The starting design is an 89-residue minibinder, modelled with its first two helices and nearby loops lying against steroid Delta-isomerase from Actinomycetes.

Target sequence: MPTHEEIEKIVRRYLSAAAMGTGEEIADLYSPEATVEDPVGTPAHVGRDQIVEFYQSVRGGEREIELLTLRIAANTAAFHFRVTTKIDDTTVVVEPIDVMTFDDDARIVSMKAIWSPSDLQTQG

Starting binder: LSDLEILKASAKYDEEKKILYIDIIFRLNGKIYRAEVNFPVSKKDAEKLLNLMKKPSAKEWLIRFIIAIYAPRLDGKLGIGISVREENV

This is the structural model for those sequences.
Amino acid sequence: MPTHEEIEKIVRRYLSAAAMGTGEEIADLYSPEATVEDPVGTPAHVGRDQIVEFYQSVRGGEREIELLTLRIAANTAAFHFRVTTKIDDTTVVVEPIDVMTFDDDARIVSMKAIWSPSDLQTQG
Amino acid sequence: LSDLEILKASAKYDEEKKILYIDIIFRLNGKIYRAEVNFPVSKKDAEKLLNLMKKPSAKEWLIRFIIAIYAPRLDGKLGIGISVREENV
């Protein structure tokens, strides 16, 4: 079972890669058979190819990410963060809560992002 | 989804049902699809999405984001709040 410190390191690498990395850099943090449900209630992306495609496809605009709260227990992390995306003169902000589970090698096995359209904040 | 081309997109809010309907026709990998999206949201939240759709760059970003969420299901499976089908032209 990974340590608290190992899990926090991966969460912070995930957020950094989500802000400035490639879909492949994000997918490297996942186990080969991992699932991503984002948002919860939509079809899961399963395995490396689908996960790369998902993260590559949601890239756009200038993006900044700030970790607000992180809690870790056993092999599970839950964290609240803010994504700010600037698209020309428009700014979109969403503050999801993600829940991740990890395998013994500290790779992400399951990711569930909790947010909905009502959570979007807009400027401009 | 680098070869995604949005052909048509419209939105309408039903105040009685409190549902925002978004209708998208797009081309991906040489095939044409139609996505019918139902978001149960308040009028206030629907107005935020409708305002994004008035701005070309924000509209394209929002629609690409919606399609990315459902990409693994374009060949037959439907997610909650969206249906996608291949459209003949």

The binder's second helix lays W61, F65 and I69 across a largely nonpolar stretch of the target that includes I87, V92, V58 and W115. Its first helix meets the target's C-terminal segment, while the loop carrying binder P72 and R73 rests against target H45 and P43. All structures and binding effects here are computed, with nothing measured in a lab. Each variant is made from the best design so far, the incumbent.

## W61→L

How does W61→L affect binding to the target? Predicted binding suffers. In the binder's second helix, tryptophan spans target G60, T85, I87 and V92, whereas leucine reaches only I87. Being greasy is apparently not enough to cover such a broad patch, and W61 stays.

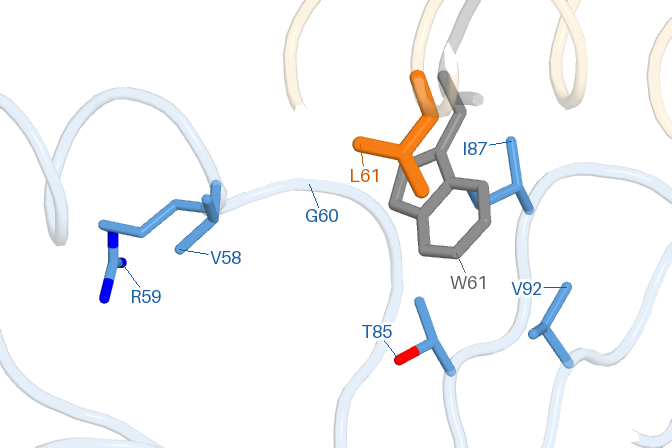
W61→L beside target G60, T85, I87 and V92, with the old side chain gray, the new one orange and target residues blue. Throughout, dashed lines are the polar contacts of just the one model drawn; the description keeps to bonds found in a majority of the models.

## I69→E

Does I69→E make a stronger binder than the incumbent, or a weaker one? A weaker one, by prediction. Isoleucine, on the second helix, nestles against target P39, T42 and W115. Glutamate instead touches target F54 and hydrogen-bonds to T42 and H45. Those bonds may not repay the cost of putting a negative charge among nonpolar groups, close to target D38.

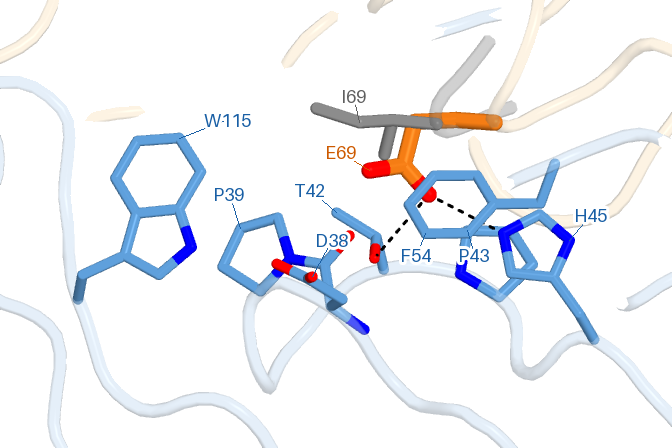
I69→E among target D38, P39, T42, H45, F54 and W115.

## G79→Q

Could G79→Q cost the binder some of its grip? No, the modelled grip stays about as before. Glutamine leans on target P43, which the loop glycine only grazes, but neighboring binder I80 loses touch with target G41. The changes may cancel, and the incumbent stands.

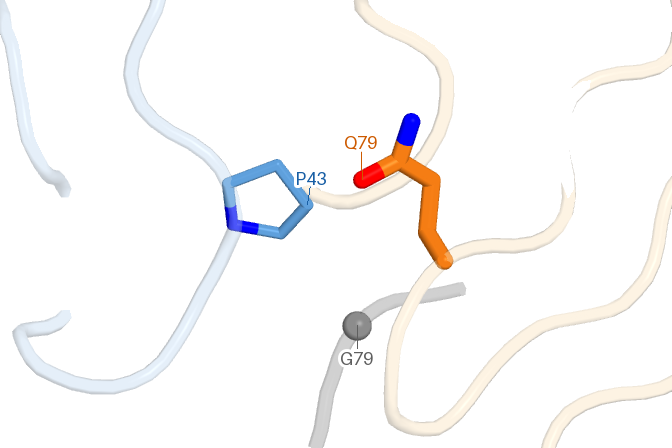
G79→Q next to target P43.

## L1→I

What does L1→I do to binding? Predicted binding is essentially unaltered. The binder's first residue trades a backbone hydrogen bond to target E53 and contact with target S57 for simple contact with E53. Elsewhere, contacts come and go with no apparent net benefit, so L1 remains.

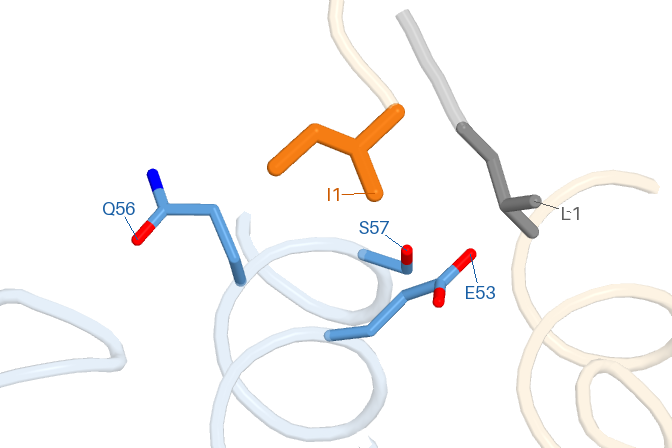
L1→I near target E53, Q56 and S57.

## P72→Q and R73→M

Is the variant with P72→Q and R73→M stronger or weaker? It is predicted to be weaker. The original loop residues meet target H45 and P43, respectively. The variant cannot be placed reliably on the target, so there are no new contacts to interpret, and neither mutation can be singled out.

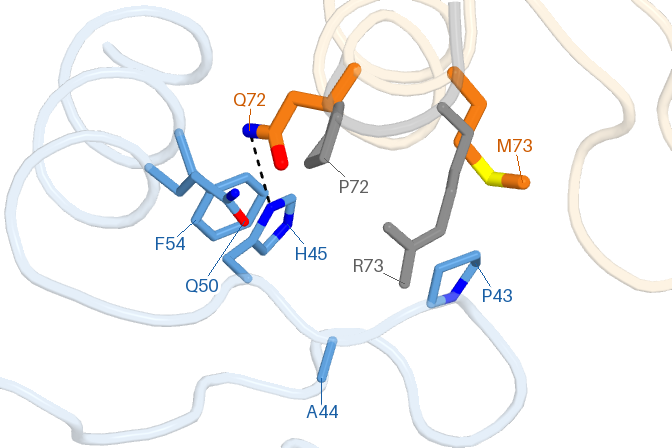
P72→Q and R73→M with target P43, A44, H45 and Q50.

## K48→I

Might K48→I loosen the binder's hold? Yes, the computed hold loosens. Lysine reaches from the first helix to hydrogen-bond with the backbone of target L120. Isoleucine merely brushes target T122, and binder L52 parts from target V92. The shorter side chain's inability to donate a hydrogen bond is a likely cause.

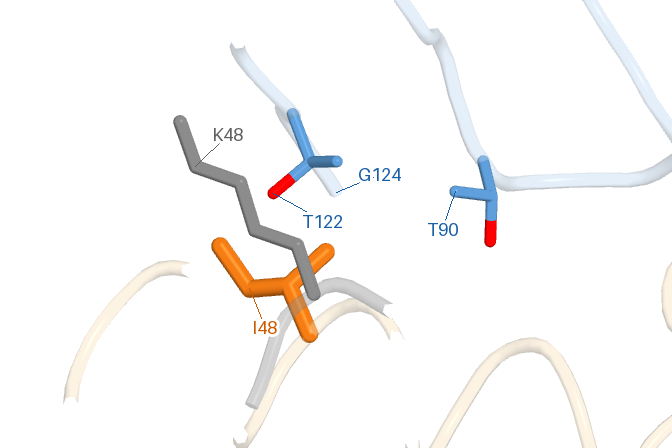
K48→I near target T90, T122 and G124, with the old binder laid onto the new pose.

## L52→E and F65→D

What is the effect of L52→E together with F65→D? Predicted binding suffers badly. In the incumbent, L52 on the first helix sits against target V92 and T122, and F65 on the second against target V58 and W115. The variant has no trustworthy bound arrangement. Burying acids against these mostly nonpolar surfaces is probably costly, though each mutation's share is unknown.

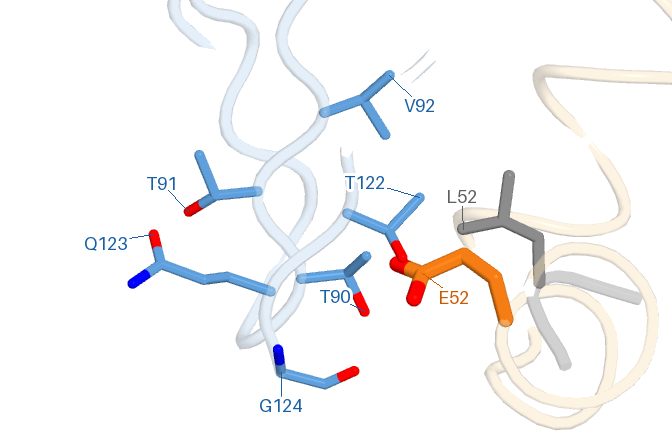
L52→E near target V92 and T122, with the variant laid onto the earlier design's pose.

## K55→I

Which better describes the K55→I variant, stronger or weaker? Weaker, in the model. This loop lysine hydrogen-bonds to target T90 and the backbone of G124, while isoleucine only skims T90. As at binder position 48, reach and a polar tip seem to matter.

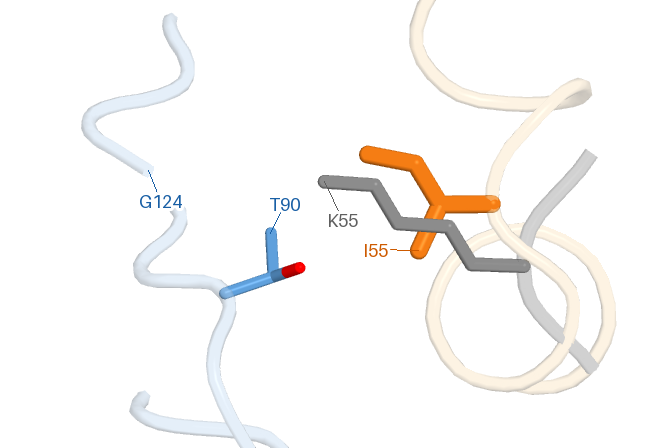
K55→I beside target T90 and G124.

## I69→R

Could I69→R weaken the grip? No, the predicted grip tightens, and this variant becomes the incumbent. Arginine keeps contact with target W115 and reaches F54 and V58, giving up isoleucine's contacts with P39 and T42 and a backbone hydrogen bond to H45. Its long stem and flat, positive tip plausibly suit these aromatic rings and nearby target D38, which would also explain why glutamate fares poorly.

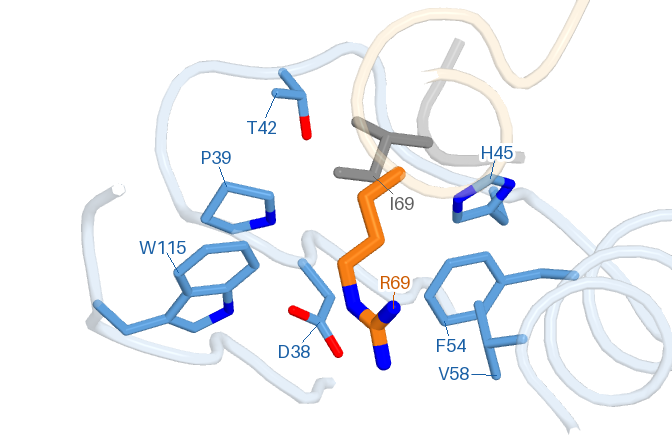
I69→R among target D38, P39, F54, V58 and W115.

## F39→V

How does binding respond to F39→V? Unfavorably, according to the prediction. Phenylalanine extends from the binder's third strand to target P117, but valine makes no lasting target contact. Losing a ring against proline may be responsible, although that contact also disappears in the L1→I variant without a net penalty.

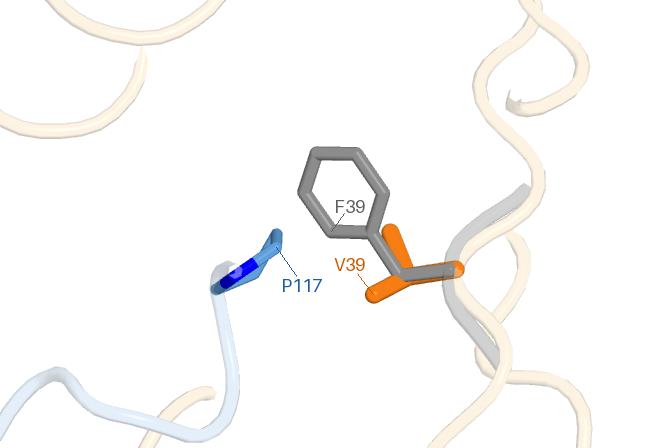
F39→V opposite target P117.

## A58→R and Y70→P

Do A58→R and Y70→P give a stronger binder or a weaker one? A far weaker one is predicted. On the incumbent's second helix, A58 scarcely meets target I87 and T90, while Y70 now lies against target P39, T42, W115 and P117. No dependable pose emerges for the variant. Proline removes the ring and may distort the helix, and arginine may crowd its site, but these effects cannot be separated.

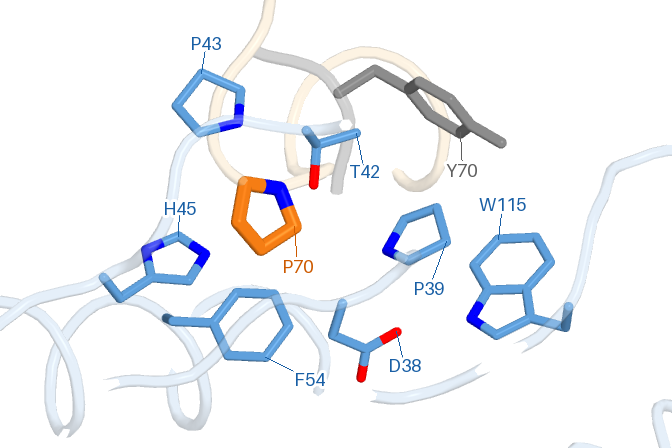
Y70→P near target P39, T42 and W115, with the variant laid onto the earlier design's pose.

## S57→R

Could the binder mutation S57→R cost some grip? No, the computed grip tightens, and R57 joins R69 in the incumbent. Serine, early in the second helix, hydrogen-bonds to target D88. Arginine lies against that same aspartate and forms a salt bridge, so charge pairing probably supplies the gain.

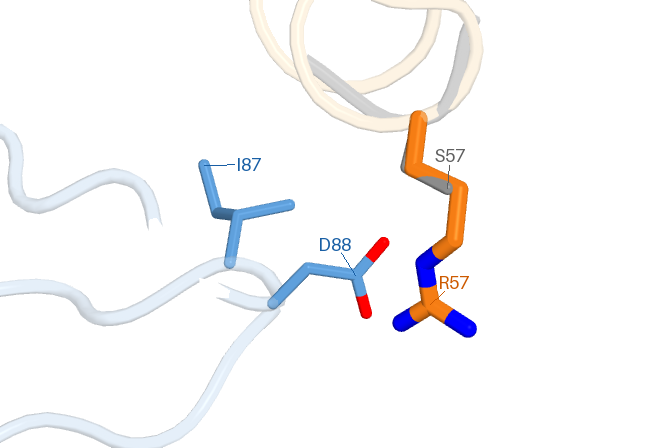
Binder S57→R beside target I87 and D88.

## R73→Y

What does R73→Y mean for binding? Predicted binding falls sharply. In this incumbent, the loop arginine hydrogen-bonds to target H45 and the backbone of A44, and touches Q50. Tyrosine keeps the A44 bond and adds one to Q50, but the H45 bond goes, as does a backbone bond between binder I80 and target G41. These losses may contribute, though they do not fully explain so large a drop.

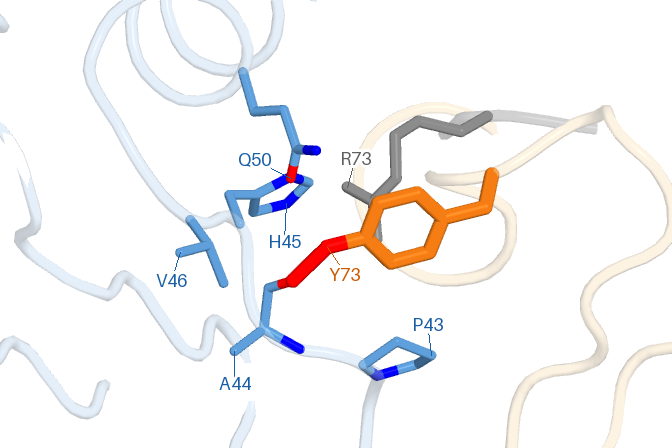
R73→Y with target P43, A44, H45 and Q50.

## P72→Y

Is the P72→Y variant a stronger or a weaker binder? It is expected to be weaker. Tyrosine exchanges proline's contact with target H45 for contact and a hydrogen bond with E53. Meanwhile, binder R73 loses its bond to target H45, and binder I80 its bond to target G41. Proline's rigidity may help hold this loop in position.

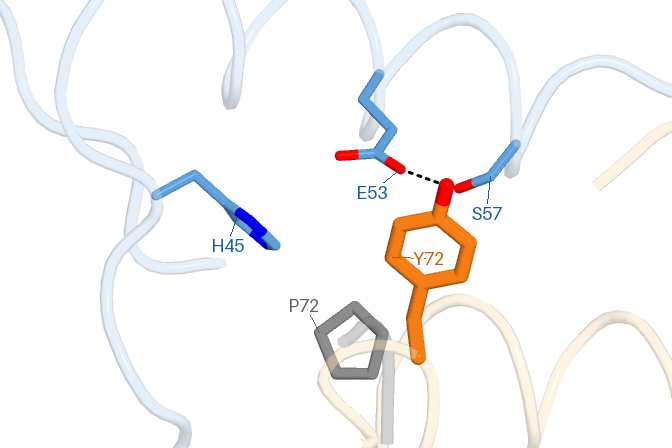
P72→Y near target H45, E53 and S57.

## F65→Q and L78→F

Might F65→Q with L78→F loosen the hold? No, the modelled hold tightens, and both mutations carry forward. Glutamine gives up phenylalanine's contacts with target W115 and L120 to rest against V58 and hydrogen-bond to its backbone. Binder W61 also regains target G60. Loop position 78 only grazes target P43 with either side chain, so the contacts point toward Q65, but neither mutation is tested alone.

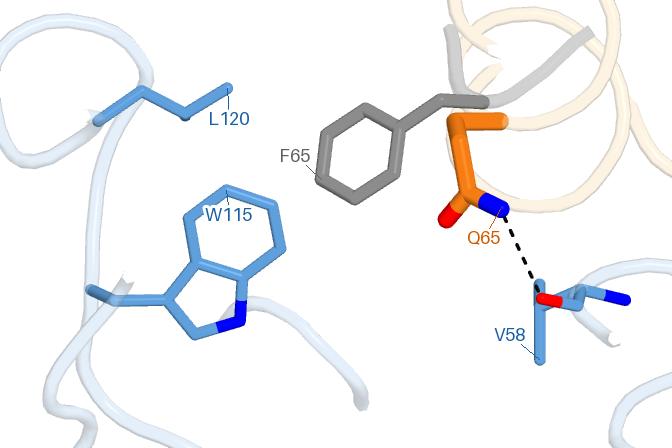
F65→Q among target V58, W115 and L120.

## W61→Y and Q65→F

How do W61→Y and Q65→F together affect binding? Predicted binding suffers greatly. Tyrosine still covers target T85, I87 and V92 but misses G60. Phenylalanine returns to target W115 and forfeits the bond to V58, while binder R69 loses a hydrogen bond it has by now formed with the backbone of target D38. Either mutation, or both, could be responsible.

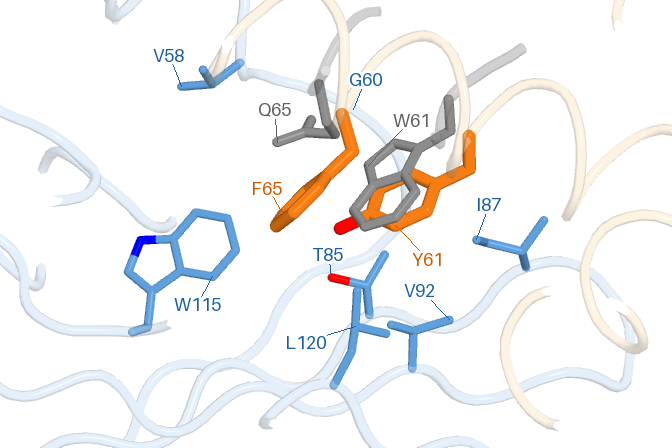
W61→Y and Q65→F with target V58, G60, T85, I87, V92 and W115.

## R73→F

Does R73→F leave the binder stronger or weaker? Weaker, by prediction. Phenylalanine rests against target P43 and Q50, but its ring cannot replace arginine's hydrogen bonds to H45, Q50 and the backbone of A44. Tyrosine also lacks the H45 bond, which suggests that this site prefers arginine's flexible, branching donor group to a ring.

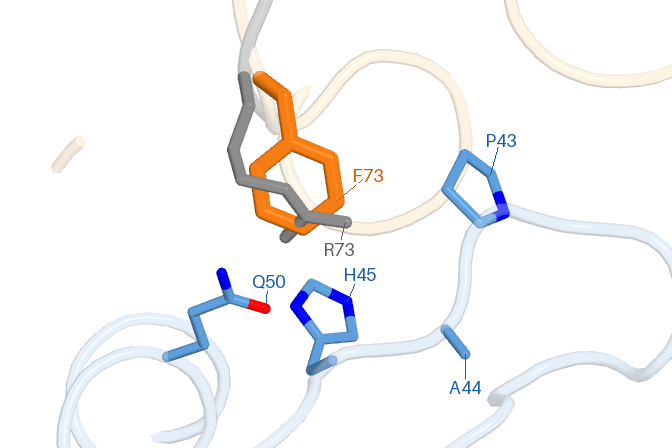
R73→F beside target P43, A44, H45 and Q50.

## What this target wants

The best design carries S57→R, F65→Q, I69→R and L78→F, and is predicted to bind far better than the start, with a confidently modelled interface.

Final binder: LSDLEILKASAKYDEEKKILYIDIIFRLNGKIYRAEVNFPVSKKDAEKLLNLMKKPRAKEWLIRQIIARYAPRLDGKFGIGISVREENV

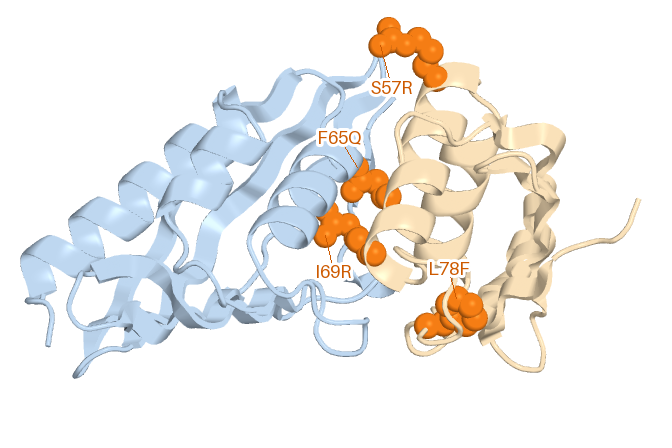
The final complex, with the target pale blue, the binder pale orange and side chains that differ from the start as orange spheres.

The predictions favor a second helix that combines broad nonpolar coverage with well-placed positive charge. That means tryptophan at binder position 61 across target G60, T85, I87 and V92, and arginine at 57 paired with target D88. Another arginine at 69 lies against target P39, F54, V58 and W115, and forms a salt bridge with D38 in the final model. Glutamine at 65, bonded to the backbone of target V58, is favored in company with binder F78.

Around that helix, the predictions favor keeping the binder's rigid P72, its hydrogen-bonding R73 and its aromatic F39. Lysine is preferred to isoleucine at 48 and 55, although only K55 retains its bonds in the final model. They argue against shrinking W61, placing an acid at 69 or putting aromatic rings at 72 or 73. Acids at 52 and 65, and arginine at 58 with proline at 70, also look best avoided, though that evidence comes only from paired mutations.